Interviewer: The target is an RNA-binding protein from Eubacteriales.

Target sequence: MKHEFYLKTDFIKLGQLLKAAGITDSGALAKEWIRQGSVTVGGQEETRPGRKIYPGDIIFVDGQEMEEIYVFKGTETEVFSEL

Starting nanobody: QVQLVESGGGLVQAGDSLRLSCAASGRTDYVYIMAWFRQAPGKEREFVAAIFLISDSTYYADSVRGRFTISKDNAKNTVNLRMNSLKSEDTAIYYCAAKALEPTPNGLRGIPTDYWGQGTQVTVSS

Predicted structure:
Amino acid sequence: MKHEFYLKTDFIKLGQLLKAAGITDSGALAKEWIRQGSVTVGGQEETRPGRKIYPGDIIFVDGQEMEEIYVFKGTETEVFSEL
Amino acid sequence: QVQLVESGGGLVQAGDSLRLSCAASGRTDYVYIMAWFRQAPGKEREFVAAIFLISDSTYYADSVRGRFTISKDNAKNTVNLRMNSLKSEDTAIYYCAAKALEPTPNGLRGIPTDYWGQGTQVTVSS
Repeated sequence: MKHEFYLKTDFIKLGQLLKAAGITDSGALAKEWIRQGSVTVGGQEETRPGRKIYPGDIIFVDGQEMEEIYVFKGTETEVFSEL
Repeated sequence: QVQLVESGGGLVQAGDSLRLSCAASGRTDYVYIMAWFRQAPGKEREFVAAIFLISDSTYYADSVRGRFTISKDNAKNTVNLRMNSLKSEDTAIYYCAAKALEPTPNGLRGIPTDYWGQGTQVTVSS
């Protein structure tokens, strides 16, 4: 399942991203998935919940189901306006 | 690398309907927007409609809102433009466009990259 995440700050930490994007309600579960190697950032396994995520990053999560997060800067309307 | 192929253009009468299709092939996993643009003789290319492939949000130019509908068909990896109540001012070459979050050579971060089809002619006679 694919998700868009719109980031208005410079970055978001990976563990916070998984909650904010709705992948899980649980910070503990988000950290568990990350630490056990179920998450990639830019195609590389990431085990640190504090990893900084920036616009343009693509996150893959092998949690209860396979999930993808596409990170964009700003809002959907701002991304559309660059069309 | 994304290839876009438009189809469905033609000559119709004012008031008619027409459906354009755009088939995407190649590395389509990173495509997040597909859109239609058009260019009439002597005019600049203008936006017509767009769809965000993940959220299904749609956007339309004011000149076509209520008459045109953009939609996607995930099974065929295509995007369609249904054009109703066509007018002579809709006469143009219609271009399919896609925007992908293209991975950089180092693989760490994607860059927005545009892809364009070759266009299909729509002519509306009065």

Designer: Every structure and outcome here is a computed prediction, with no assay behind it.

Interviewer: Numbering sequentially along each chain, what do the binder changes A50V in CDR2 and K99L in CDR3 do?

Designer: Predicted affinity is much lower. Our Ala50 sits against the target's Phe80 and our Lys99 against its Leu83, but the variant has no reliable pose. Valine may crowd a snug spot, though either change could be responsible.

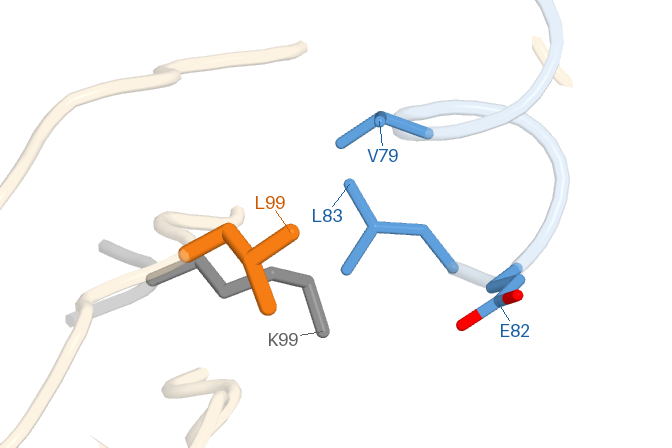
K99L near target Val79, Glu82 and Leu83, with the old side chain gray, the new one orange and target residues blue. Here and below, any dashes link polar atoms that lie close in one sampled model; the text goes by what most predictions agree on, which may be fewer bonds.

Interviewer: What about T104S with G110S, both in CDR3?

Designer: Predicted affinity falls far below the incumbent's, and the pose becomes uncertain. Our Thr104 has no steady contact, whereas our Gly110 forms a backbone hydrogen bond with target Gly56. That bond may need a backbone shape that comes easily only to glycine.

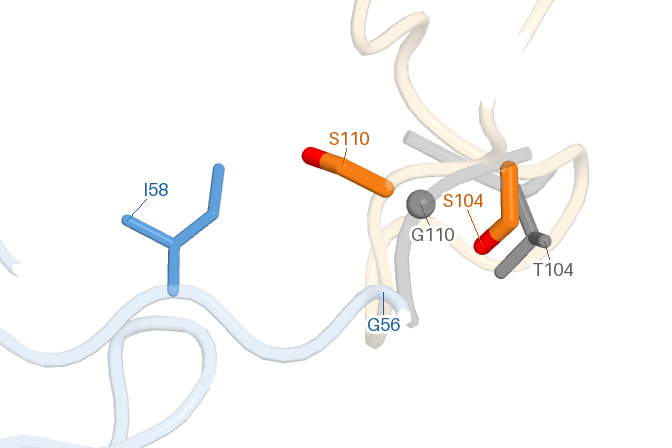
G110S and T104S, with target Gly56 and Ile58.

Interviewer: And F52W in CDR2 with R109F?

Designer: The pair has much lower predicted affinity. Our Phe52 rests on target Glu76, Val79 and Phe80, while our Arg109 lies along target Tyr54 and Gly56 and makes a salt bridge with Asp57. Tryptophan adds bulk and phenylalanine cannot form that bridge, but without a credible pose their effects are unclear.

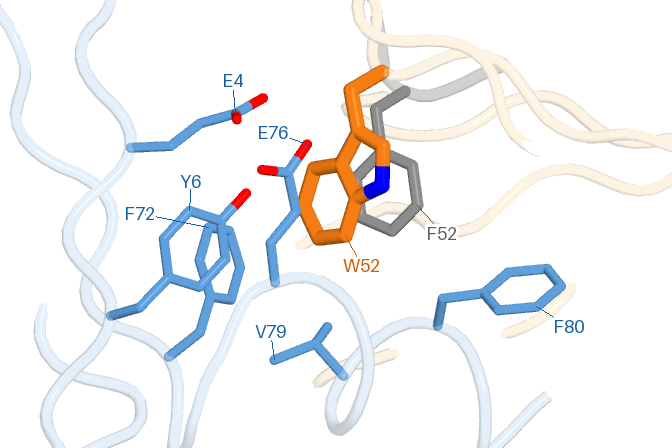
F52W among target residues including Glu76, Val79 and Phe80.

Interviewer: How does S55T fare alongside L108R?

Designer: Much lower predicted affinity, with no dependable placement. Our Ser55 hydrogen-bonds to target Glu76, and our Leu108 only grazes target Gly42, Gln44 and Asp57. Threonine keeps the hydroxyl, so its extra methyl or the long, charged arginine could be the trouble.

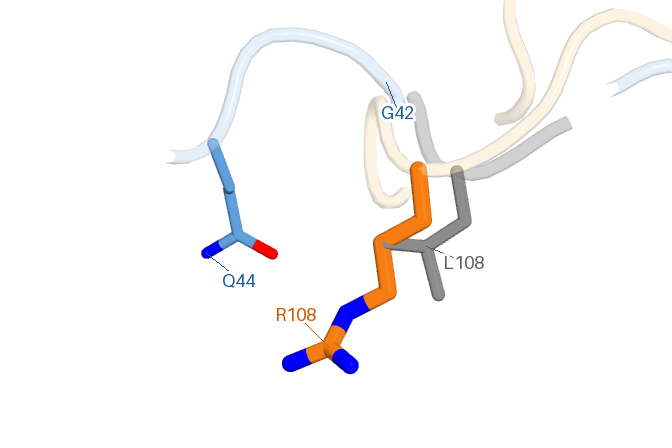
L108R beside target Gly42 and Gln44.

Interviewer: What happens with G107N and I111V in CDR3?

Designer: Predicted affinity is higher, making this the new incumbent. Our Gly107 just brushes target Gly42, and neither new residue holds a steady contact. Elsewhere, our Pro103 gains packing against target Ile58. The loop may settle differently, though I can't credit either change alone.

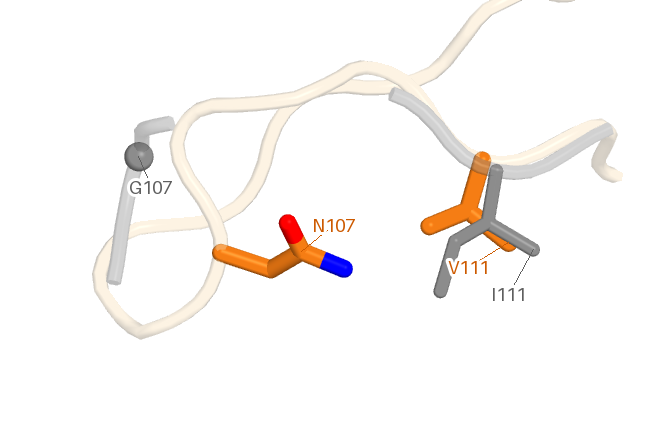
G107N and I111V, with no target residue near enough to draw.

Interviewer: Building on that, D29Y in CDR1 with R109K?

Designer: Predicted affinity is far lower, and no convincing complex emerges. Our Asp29 makes backbone hydrogen bonds with target Lys2 and Tyr70, which a bulky tyrosine might disturb. Lysine keeps the charge of our Arg109 but lacks its flat guanidinium group, which may better suit the target's Tyr54 to Asp57 stretch.

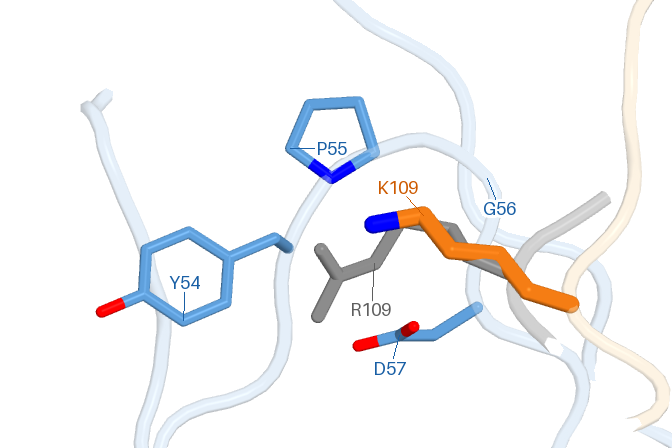
R109K with target Tyr54, Pro55, Gly56 and Asp57.

Interviewer: And K99A with R109Y?

Designer: These leave predicted affinity much lower and the pose unresolved. Alanine removes most of the chain our Lys99 lays against target Leu83, and tyrosine gives up the salt bridge to target Asp57. Every replacement of our Arg109 has come with a second change, so its importance remains an inference.

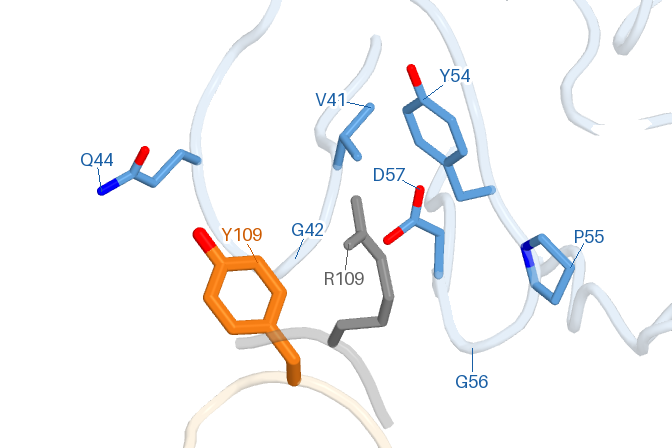
R109Y among target residues including Tyr54, Gly56 and Asp57.

Interviewer: What does the round with S57A and L101A give?

Designer: A far lower predicted affinity. Our Ser57 hydrogen-bonds to target Glu76, and our Leu101 nestles against target Gly56, Tyr70 and Phe72. The alanines remove a hydroxyl and a hydrophobic contact together, which may be why the variant finds no settled position.

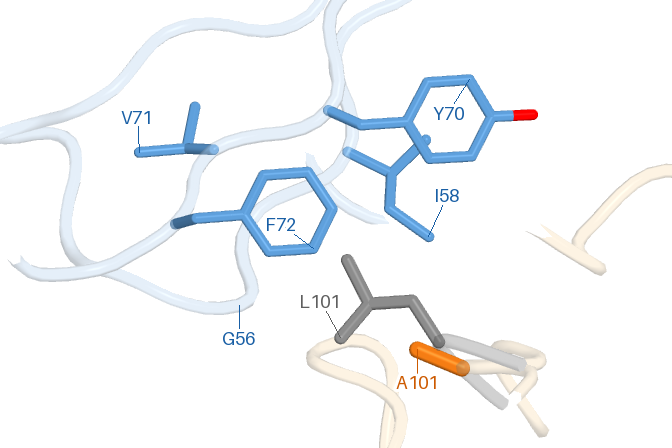
L101A laid onto the earlier design's pose, with target Gly56, Ile58, Tyr70, Val71 and Phe72.

Interviewer: Suppose L108R is paired with Y32D in CDR1?

Designer: Predicted affinity is much lower, with no trustworthy pose. Our Tyr32 leans on target Phe72, and aspartate offers that ring a charge in place of an aromatic partner. Our Leu108 touches target Gly42 and Gln44 in this incumbent, and arginine might fit poorly there.

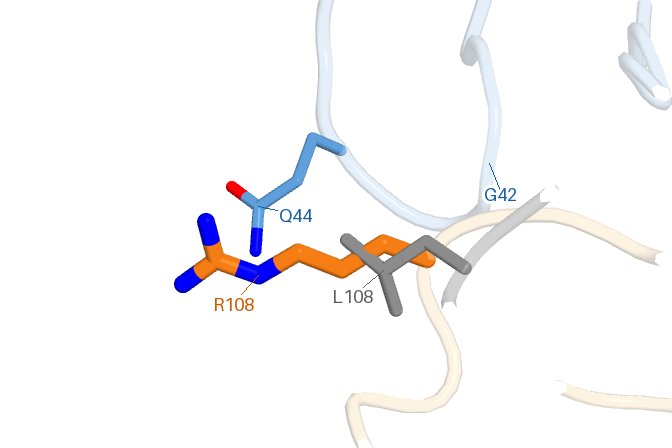
L108R next to target Gly42 and Gln44.

Interviewer: What about N107T alone?

Designer: Predicted affinity is about the same, so the incumbent stays. Neither residue holds a steady target contact. The variant loses the packing of our Phe47 on target Leu83 and our Pro103 on target Ile58, suggesting that those contacts aren't decisive.

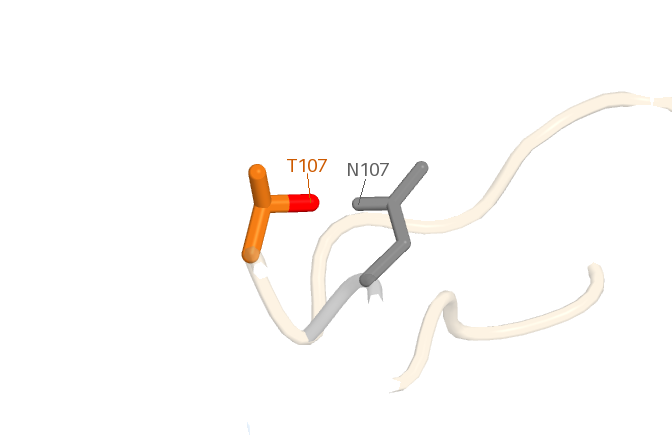
N107T, with no target residue within drawing range.

Interviewer: And S57Y with Y59R, both in CDR2?

Designer: Together they give much lower predicted affinity and an unreliable pose. Our Ser57 and Tyr59 both hydrogen-bond to target Glu76, and Tyr59 also lies against target Phe80. Arginine could in principle pair with the glutamate, so the fit of the original hydroxyls may matter more than added charge.

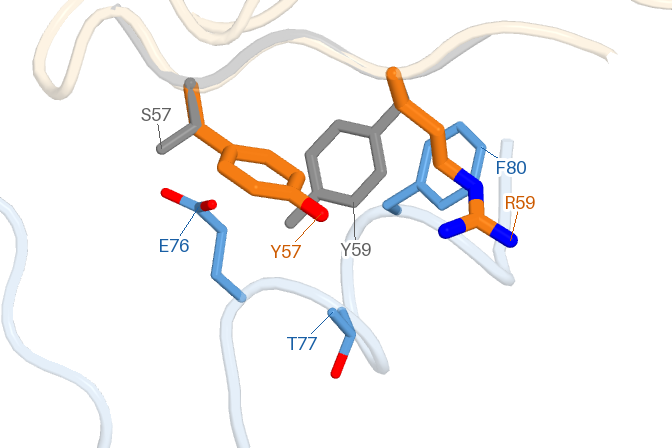
Y59R and S57Y laid onto the earlier design's pose, with target Glu76, Thr77 and Phe80.

Interviewer: How do Y32H and F52A do?

Designer: Their predicted affinity is far lower, and the binder can't be placed with confidence. Histidine offers target Phe72 a smaller, more polar ring than our Tyr32. Alanine strips away the ring our Phe52 sets against target Glu76, Val79 and Phe80, probably leaving a gap.

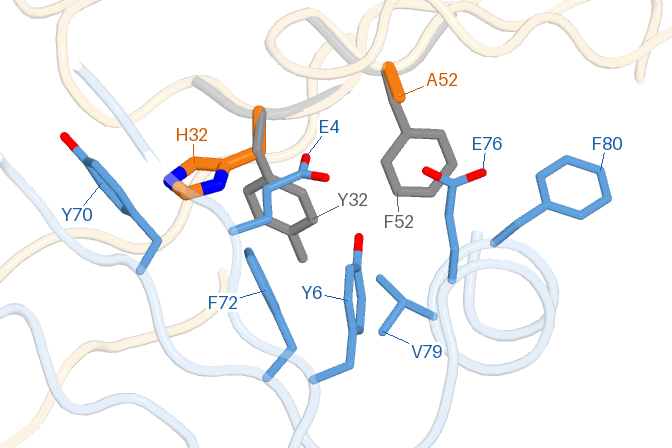
F52A and Y32H laid onto the earlier design's pose, with target residues including Phe72, Glu76, Val79 and Phe80.

Interviewer: What of F52N with K99I?

Designer: Again predicted affinity is much lower, without a clear pose. Asparagine puts a polar amide where our Phe52 meets the target helix, and branched isoleucine may not reach target Leu83 as our Lys99 does. Both original residues look well matched, although neither is tested alone.

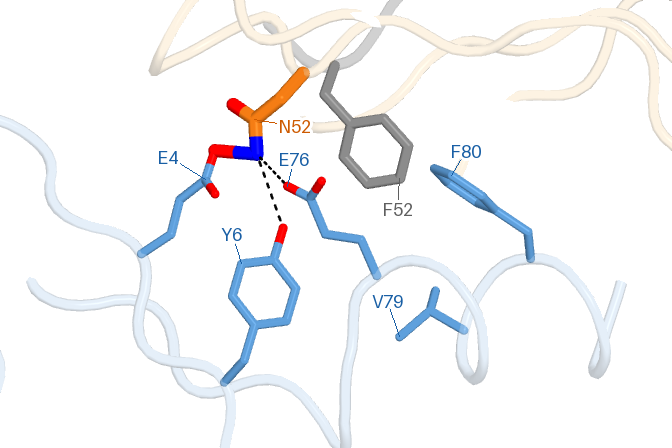
F52N near target Glu4, Tyr6, Glu76, Val79 and Phe80.

Interviewer: And I33L in CDR1 with D56G in CDR2?

Designer: Predicted affinity is higher, and both changes join the incumbent. Our Leu33 contacts target Leu83 as the isoleucine does, and our Ala35 now touches it too. Our position 56 has no steady contact before or after. Leucine may seat the target's last residue better, or glycine may relax CDR2.

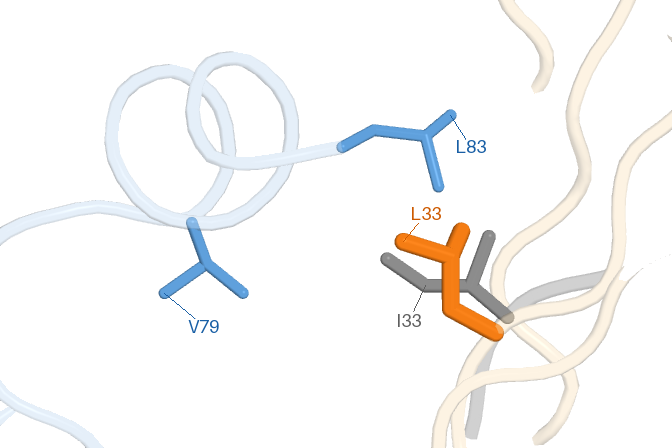
I33L with target Val79 and Leu83.

Interviewer: What does L101H do by itself?

Designer: It makes predicted affinity much lower. Our Leu101 fits against target Gly56, Tyr70 and Phe72, whereas the histidine variant has no reliable placement. With just one change the blame is clear, and I infer that this patch prefers a sizeable aliphatic side chain to a polar ring.

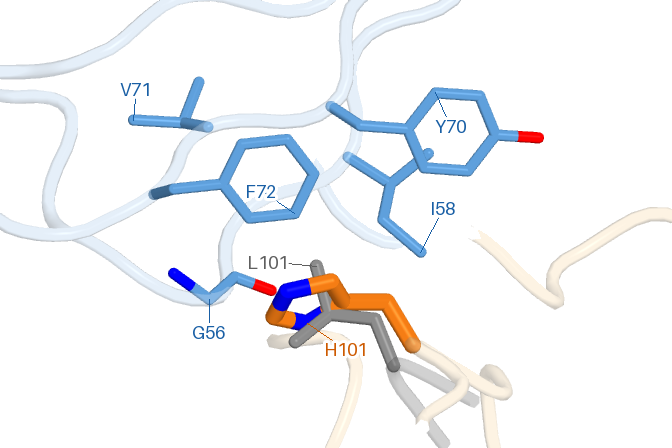
L101H with target Gly56, Ile58, Tyr70, Val71 and Phe72.

Interviewer: And Y32W alone?

Designer: Predicted affinity ends up far lower, with the pose in doubt. Our Tyr32 contacts target Phe72 and Val79 in this incumbent. Tryptophan is aromatic too, so the site probably needs tyrosine's particular size and shape, which would also fit the aspartate and histidine rounds.

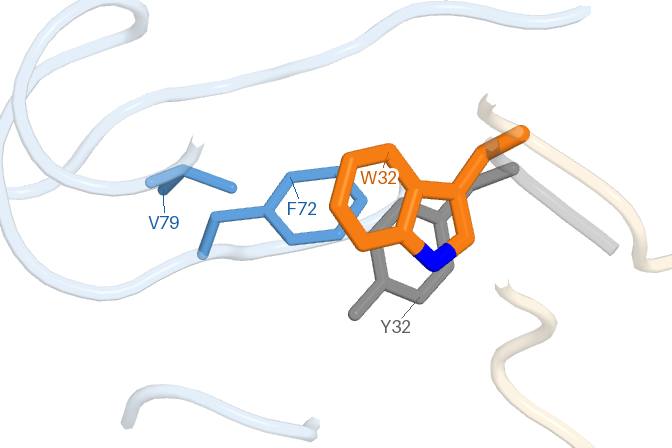
Y32W beside target Phe72 and Val79.

Interviewer: What about L108G?

Designer: Predicted affinity is higher, so it becomes the incumbent. By now our Leu108 has no steady contact, and glycine merely skims target Gly42 and Ile58, while our Arg109 loses its contact with target Pro55. The contacts don't explain the gain. Less bulk or a freer backbone may help, consistent with the arginine rounds.

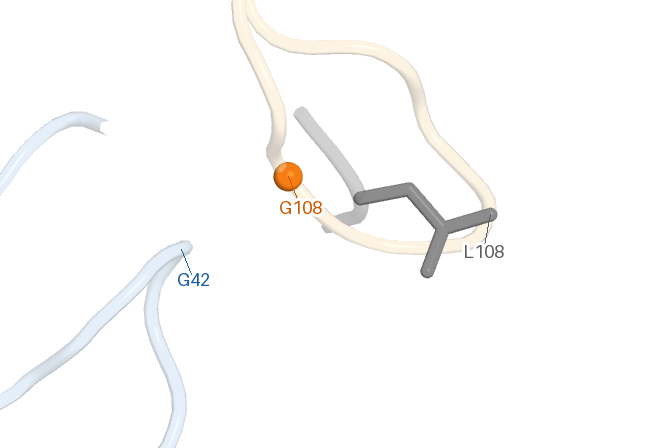
L108G near target Gly42.

Interviewer: Which design is best overall?

Designer: That one, carrying I33L, D56G, G107N, L108G and I111V. Its predicted affinity is much higher than the starting design's, and its modelled interface is confident.

Final sequence: QVQLVESGGGLVQAGDSLRLSCAASGRTDYVYLMAWFRQAPGKEREFVAAIFLISGSTYYADSVRGRFTISKDNAKNTVNLRMNSLKSEDTAIYYCAAKALEPTPNNGRGVPTDYWGQGTQVTVSS

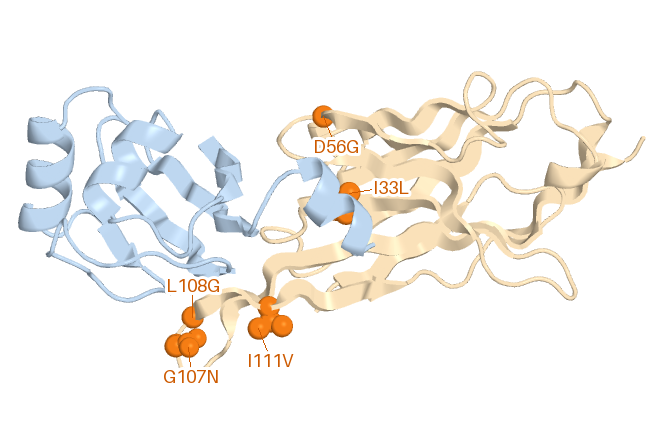
The whole final complex, with the target pale blue, the binder pale orange and side chains that differ from the start as orange spheres.

Interviewer: So what does this target want from a binder?

Designer: The predictions favor closely fitted hydrophobic cover for the target's C-terminal end. Its Phe80 meets our Phe47, Ala50, Phe52 and Tyr59, and its Leu83 meets our Leu33, Ala35, Phe37, Phe47 and Lys99. Its Glu76 takes hydrogen bonds from the hydroxyls of our Ser55, Ser57 and Tyr59.

On the target's strands, Phe72 favors our Tyr32 and Leu101, the best-supported preferences because single changes test them. Our Asp29, Tyr30 and Ile54 meet its Tyr70. Its Gly56 and Asp57 appear to suit our Gly110 for a backbone hydrogen bond and our Arg109 for a salt bridge.

Avoid tryptophan at our position 32 and histidine at 101, and be wary of resizing the other central side chains or removing those hydroxyls. The predicted gains come from a subtle leucine swap and from loop positions with little direct contact, including glycine at our position 108.